A helical minibinder against human titin

An arginine projected from a loop of human titin, the giant elastic protein of striated muscle, and in the starting complex it lay between two glutamates, one from each helix of a 91-residue binder. All structures and binding outcomes described here were predicted by computation, and none came from an assay.

Target: MHHHHHHSSKTTLAARILTKPRSMTVYEGESARFSCDTDGEPVPTVTWLRKGQVLSTSARHQVTTTKYKSTFEISSVQASDEGNYSVVVENSEGKQEAEFTLTIQK

Starting binder: GPSPEELASFEREDAAYREMAQRQRNKIRGNHRLLTVKEAEAGAATSREARAAILREIELDEERQDTYREVYFELLRQYREFRARVAAALQ

The predicted pose of the binder on its target:
């Protein structure tokens, strides 16, 4: 009996977010670290965004992507970092997006 | 080609892998919900010591999440190998 499952010759899996980044509140000057767990075959690409702009490693930002986890960290947060962010996880088979927020306290 | 018995065996093994993967995803998602609650509690904490204690709990739960993740991706690796065996048998 094989009607409950199909035997695909493809070994692909649509990209998905297993756990979305957690919104958080941190004190000004602390670091804020967001991460997501993903799966997918081929291994998904992960893009972190704020206000439609891609976030990449820079002076205060660190993006680290491993096979199935990606982390976005802001060092020494400033009030201007407060707001809404998103992450996009994508491969040739699919795409998912999640939103999260950073709140800064003095 | 594989016999009807072999096809039924493939289907049972496939279902078993999918059930195990779903259970593991449920553990990952459940621990994630706990982490989400603790993150909110840390943000609402009224003393430095209370917040630090919650952050330490979060670190421990993140380690557990790493363990759940490792088990999950090993299952997915085994499932891909199983799927490759089935594909070869169906040729």

That arginine was titin's Arg22, and its partners were the binder's Glu39 and Glu62. Every substitution was made in the incumbent, the best binder so far.

1. Arg25 to Glu in the first helix accompanied Arg69 to Tyr in the second. Arg25 had rested on titin's Leu18 near Arg16, and Arg69 had formed a salt bridge with titin's Asp37 beside Lys69. With these substitutions, the binder was predicted to bind far worse. No reliable pose emerged, though losing the bridge or adding a bulky ring may have been responsible.

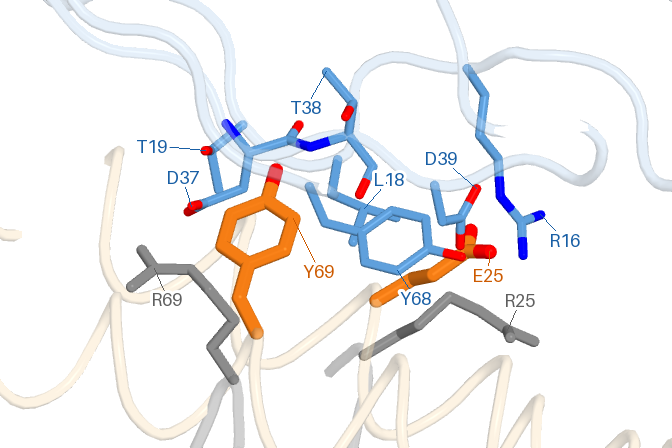
Arg69 to Tyr and Arg25 to Glu, overlaid on the incumbent's pose near titin's Arg16, Leu18 and Asp37, with old side chains gray, new ones orange and target residues blue. Here and below, any dashes link polar atoms that lie close in one sampled model; the description keeps to bonds found in a majority of the models.

2. Leu76 to Asn came with Leu90 to Trp. Leu76 had grazed titin's Asp39, and Leu90 had touched His7 in the target's histidine tag. Predicted affinity was about unchanged, and the incumbent stayed. Asn76 still grazed Asp39, while Trp90 found no lasting partner, suggesting that the tag contact mattered little.

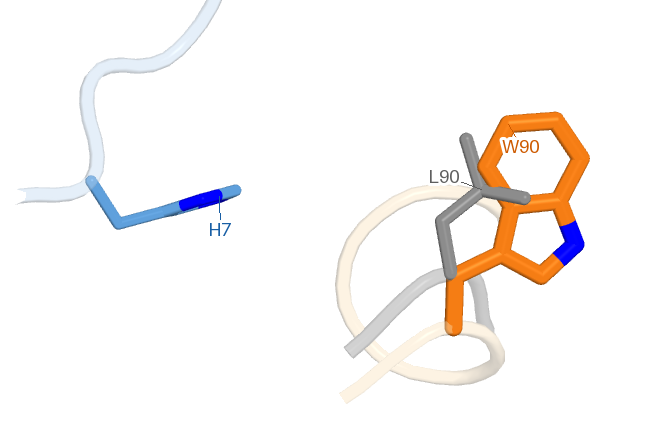
Leu90 to Trp beside the target's His7.

3. Glu39 to Gly and Glu62 to Arg replaced both partners of titin's Arg22; Glu39 had also touched titin's Met24. Owing to this pair, the modelled complex weakened greatly. Its geometry was uncertain, but exchanging two attractive charges for a repulsive one probably disrupted the grip on Arg22.

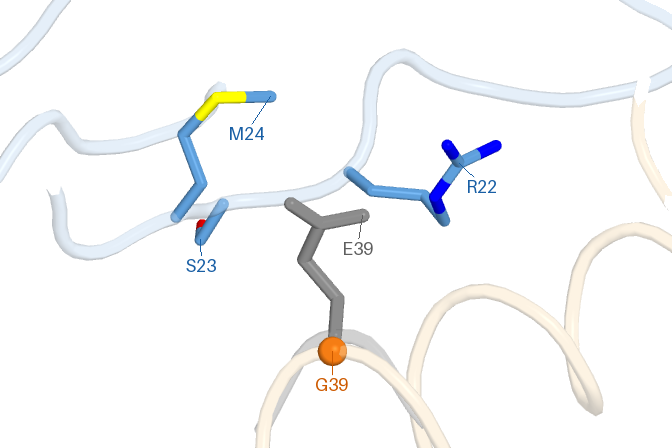
Glu39 to Gly, overlaid on the incumbent's pose near titin's Arg22 and Met24.

4. Phe73 to His was paired with Ala84 to Glu. Phe73 had leaned on titin's Tyr68, whereas Ala84 had no persistent contact. So altered, the binder was expected to bind better, and it became the incumbent. His73 kept the Tyr68 contact, Glu84 remained free, and the binder's Arg80 gained a salt bridge to titin's Glu41. The benefit may have been indirect and could not be assigned to either substitution.

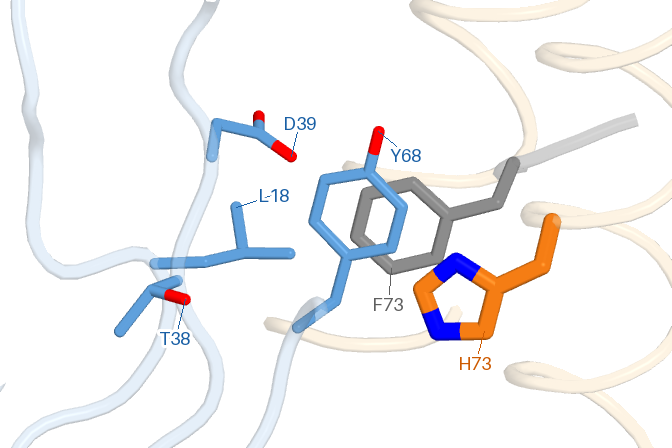
Phe73 to His among titin's Thr38, Asp39 and Tyr68.

5. Glu39 to Arg came with Tyr72 to Leu. Glu39 had paired with titin's Arg22, and Tyr72 had covered titin's Leu18 and hydrogen-bonded to Asp39. Computed affinity fell sharply, with no dependable pose. Repulsion from Arg22 and loss of the aromatic ring were both plausible causes.

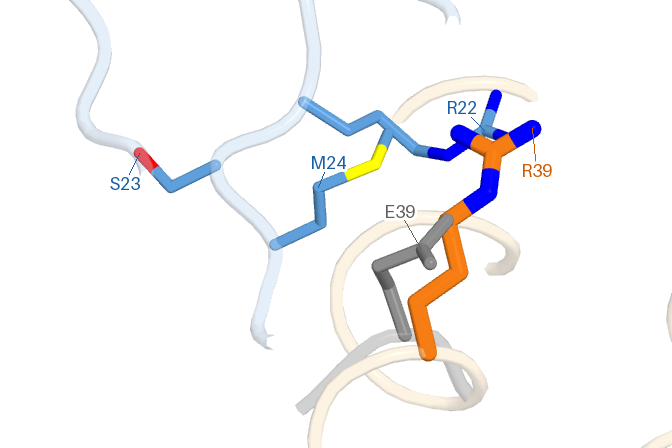
Glu39 to Arg, overlaid on the incumbent's pose near titin's Arg22 and Met24.

6. Arg25 to Glu returned, now with Leu76 to Arg. Arg25 had sat near the like charge of titin's Arg16, and Leu76 had scarcely reached titin's Asp39. Through these substitutions the predicted complex strengthened, and both were kept. Glu25 formed a salt bridge with Arg16, and Arg76 another with Asp39. The binder's Tyr72 and His73 also gained hydrogen bonds to titin's Arg16 and Thr38 backbone, respectively. Better charge matching was the likely reason, which cast suspicion on Tyr69 in the first design.

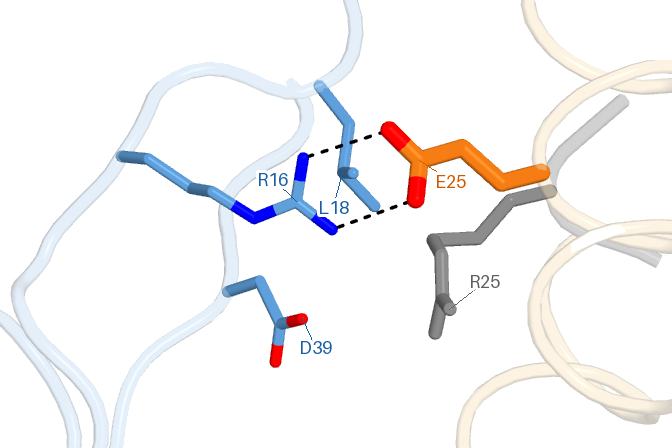
Arg25 to Glu beside titin's Arg16, Leu18 and Asp39.

7. Glu25 to Asp and Glu39 to Trp altered the salt-bridge partners of titin's Arg16 and Arg22. Once these were made, the binder was predicted to bind much worse. Asp25 hardly reached Arg16, probably because it was one methylene shorter. Trp39 lay against titin's Arg22 and Met24 but offered no charge, so both bridges were gone.

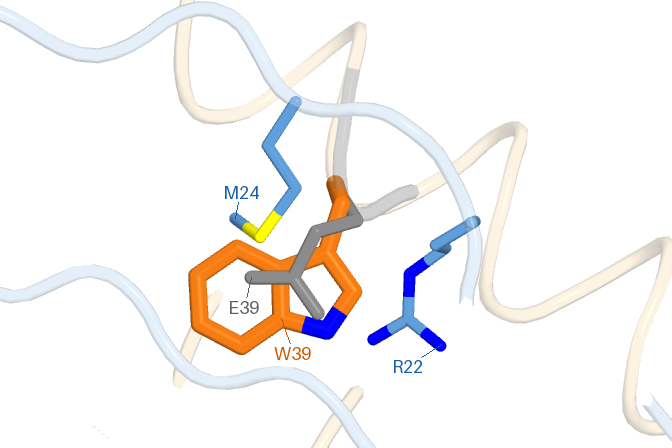
Glu39 to Trp near titin's Arg22 and Met24, with the incumbent overlaid on the new pose.

8. Glu25 to Arg accompanied Thr36 to Val. Glu25 had paired with titin's Arg16, and Thr36 had brushed titin's Arg22. Expected affinity was reduced. Val36 packed against Arg22, but Arg25 again faced a positive charge, and the binder's His73 lost its backbone hydrogen bond. The charge reversal seemed the likelier cause.

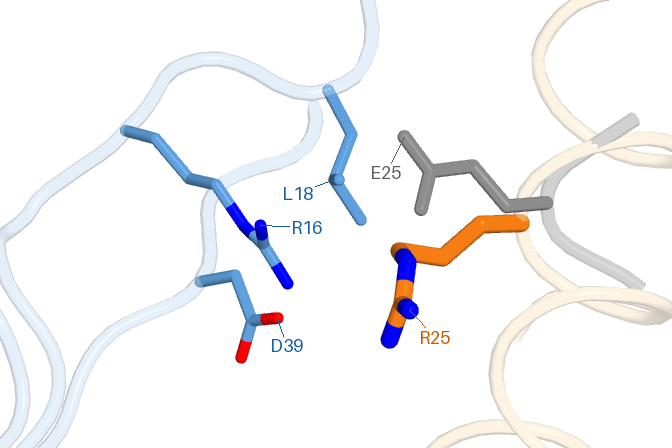
Glu25 to Arg beside titin's Arg16 and Leu18.

9. Tyr72 to Phe came with Glu84 to Asp. Tyr72 had hydrogen-bonded to titin's Arg16 and Asp39, and Glu84 had skimmed titin's Lys10 and Thr11. The modelled complex held about as before, and neither substitution was kept. Phe72 lost the hydrogen bonds but still covered titin's Leu18 and Asp39, while Asp84 bridged to Lys10 and hydrogen-bonded to Thr11. Either the hydroxyl was dispensable or the new bonds offset its loss.

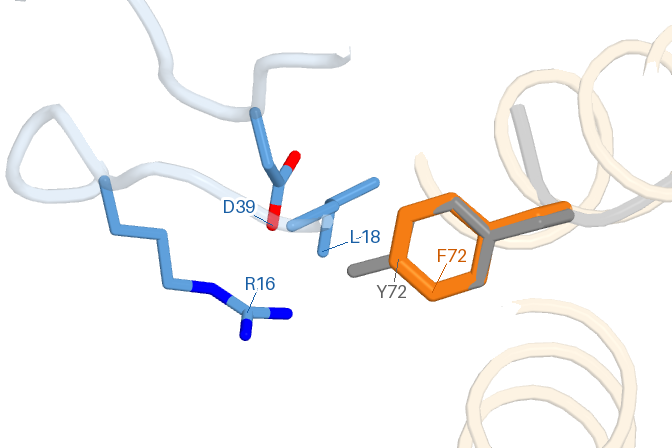
Tyr72 to Phe among titin's Arg16, Leu18 and Asp39.

10. Gly43 to Phe was combined with Arg80 to Glu. Gly43 had just reached titin's Thr25 and Gln105, and Arg80 had touched titin's Thr11 and paired with Glu41. With both in place, the binder was expected to bind far worse. Phe43 met titin's Thr25, Tyr27 and Gln105, while Glu80 touched titin's Lys10 and the Glu41 bridge disappeared. The ring may also have displaced the first helix, since the binder's Glu39 left titin's Met24.

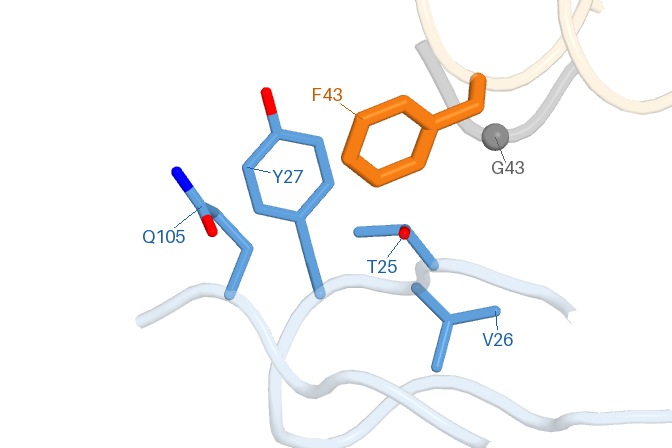
Gly43 to Phe near titin's Thr25, Tyr27 and Gln105, with the incumbent overlaid on the new pose.

11. Ile28 to Asn came with His32 to Tyr. Ile28 had grazed titin's Thr19, while His32 had touched titin's Thr19 and Arg22 and hydrogen-bonded to the Lys20 backbone. Predicted affinity was essentially unchanged, and the incumbent remained. Asn28 stayed peripheral. Tyr32 rested on all three residues, perhaps making up in packing for the missing hydrogen bond.

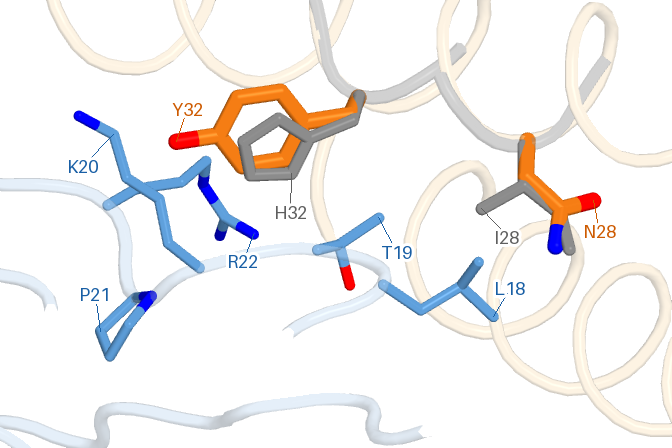
His32 to Tyr and Ile28 to Asn along titin's Leu18 to Arg22 segment.

12. Arg29 to Lys accompanied Tyr72 to Met. Arg29 had stood near titin's Arg16, and Tyr72 had engaged titin's Arg16, Leu18 and Asp39. As a result of the pair, the computed complex weakened greatly. Lys29 preserved the like-charge encounter, but Met72 made no stable contact, and the binder's His73 lost hold of titin's Thr38 and Asp39. Removal of the ring was the probable cause.

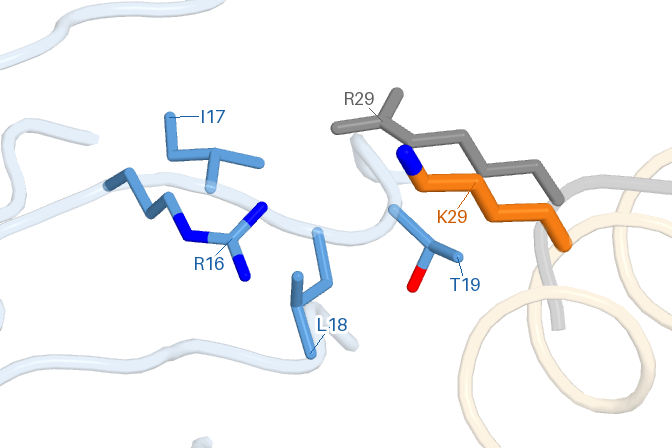
Arg29 to Lys near titin's Arg16 and Leu18.

13. Thr36 to Val and Glu39 to Gln changed a light contact and a salt bridge, both with titin's Arg22. Given these substitutions, the binder was predicted to bind far worse, and it could not be placed with confidence. Glutamine roughly preserved glutamate's shape, which pointed to the lost charge, although Val36 may have contributed.

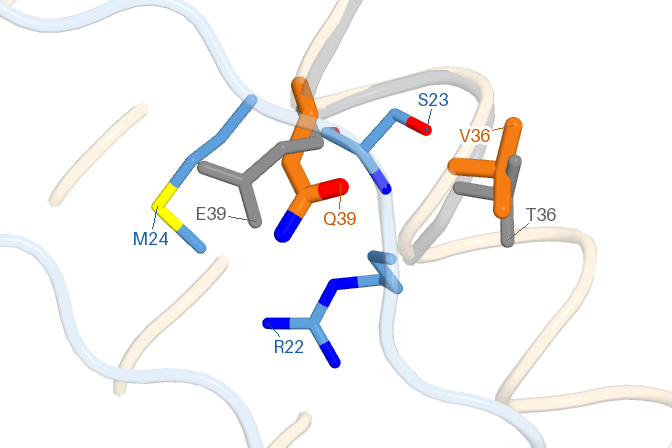
Glu39 to Gln and Thr36 to Val, overlaid on the incumbent's pose near titin's Arg22 and Met24.

14. Thr36 to Val recurred with Ile58 to Arg. Both old residues had lightly touched titin's Arg22. Modelled affinity dropped steeply. Val36 met Arg22 and Arg58 found no steady partner, while the binder's Leu35 lost its packing on Arg22 and Glu39 its bridge. The bridge from the binder's Arg51 to titin's Glu30 also broke. An extra positive charge near Arg22 may have unsettled this region.

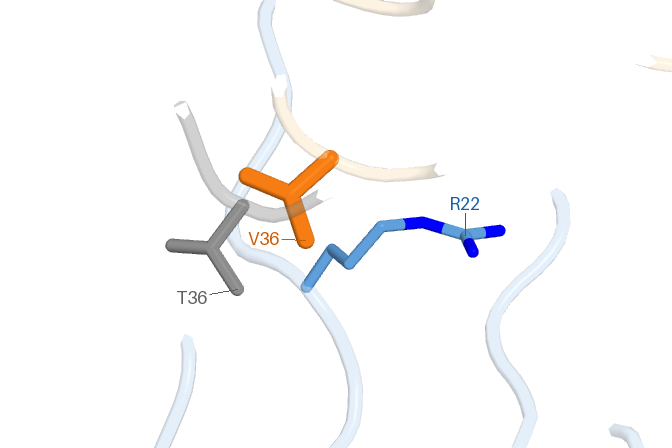
Thr36 to Val beside titin's Arg22.

15. His32 to Tyr was joined by His73 to Arg. The histidines had hydrogen-bonded to titin's backbone at Lys20 and Thr38, respectively. Owing to these substitutions, the predicted complex became much weaker. Tyr32 retained its bond this time, but Arg73 lost titin's Thr38 and Asp39, keeping only Tyr68. Since Tyr32 had been tolerated earlier, Arg73 was the stronger suspect.

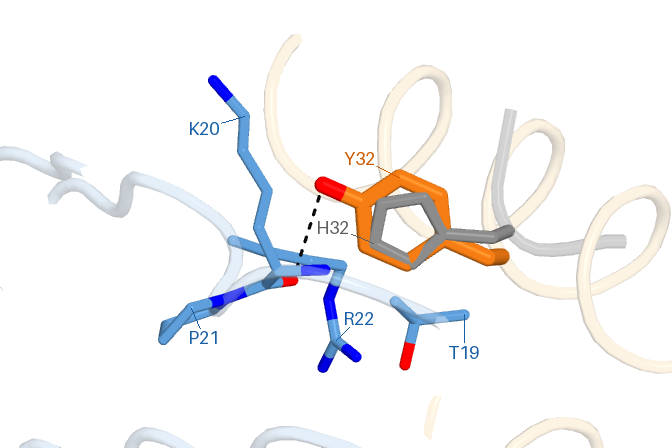
His32 to Tyr beside titin's Thr19, Lys20 and Arg22.

16. Gln65 to Asn came with Arg69 to Val. Gln65 had skimmed titin's Thr19 and Asp37, and Arg69 had bridged to Asp37 beside titin's Lys69. With this pair, the binder was predicted to bind better, and it became the incumbent. Asn65 hydrogen-bonded to Asp37, and Val69 packed against it. Together they probably kept Asp37 engaged while relieving repulsion from Lys69, although the binder's Asp66 now lay near that acid. The old bridge was thus dispensable here, suggesting that bulk had been Tyr69's problem.

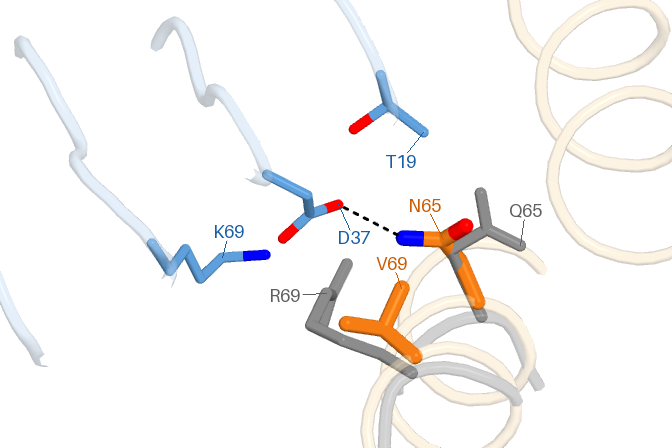
Arg69 to Val and Gln65 to Asn near titin's Thr19, Asp37 and Lys69.

This last design was the best overall, with a confidently modelled interface and predicted binding far better than at the start. It carried Arg25 to Glu, Gln65 to Asn, Arg69 to Val, Phe73 to His, Leu76 to Arg and Ala84 to Glu.

Final binder: GPSPEELASFEREDAAYREMAQRQENKIRGNHRLLTVKEAEAGAATSREARAAILREIELDEERNDTYVEVYHELRRQYREFRERVAAALQ

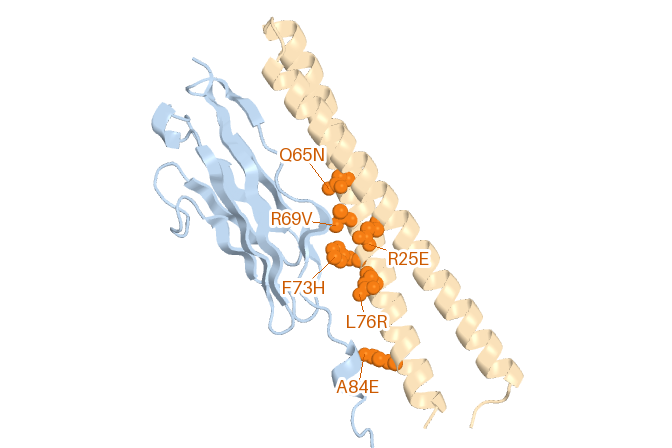
The final complex, with titin pale blue, the binder pale orange and the substituted side chains as orange spheres.

The predictions favored a binder that held titin's Arg22 between glutamates at positions 39 and 62, with Leu35 and histidine or tyrosine at 32 alongside, and that reached titin's Arg16 with a glutamate at 25. On the second helix they favored an aromatic ring at 72 over titin's Leu18, histidine at 73 for the Thr38 backbone, and the compact Asn65 and Val69 at titin's Asp37. Arg76 was favored in company with Glu25, and the binder's Arg51 and Asp66 supplied bridges to titin's Glu30 and Lys69. Although paired substitutions left individual blame uncertain, the predictions argued against any loss of the acid at 39, positive charges near titin's Arg22, arginine or aspartate at 25, nonaromatic residues at 72, arginine at 73, glutamate at 80, and bulky rings at 43 or 69.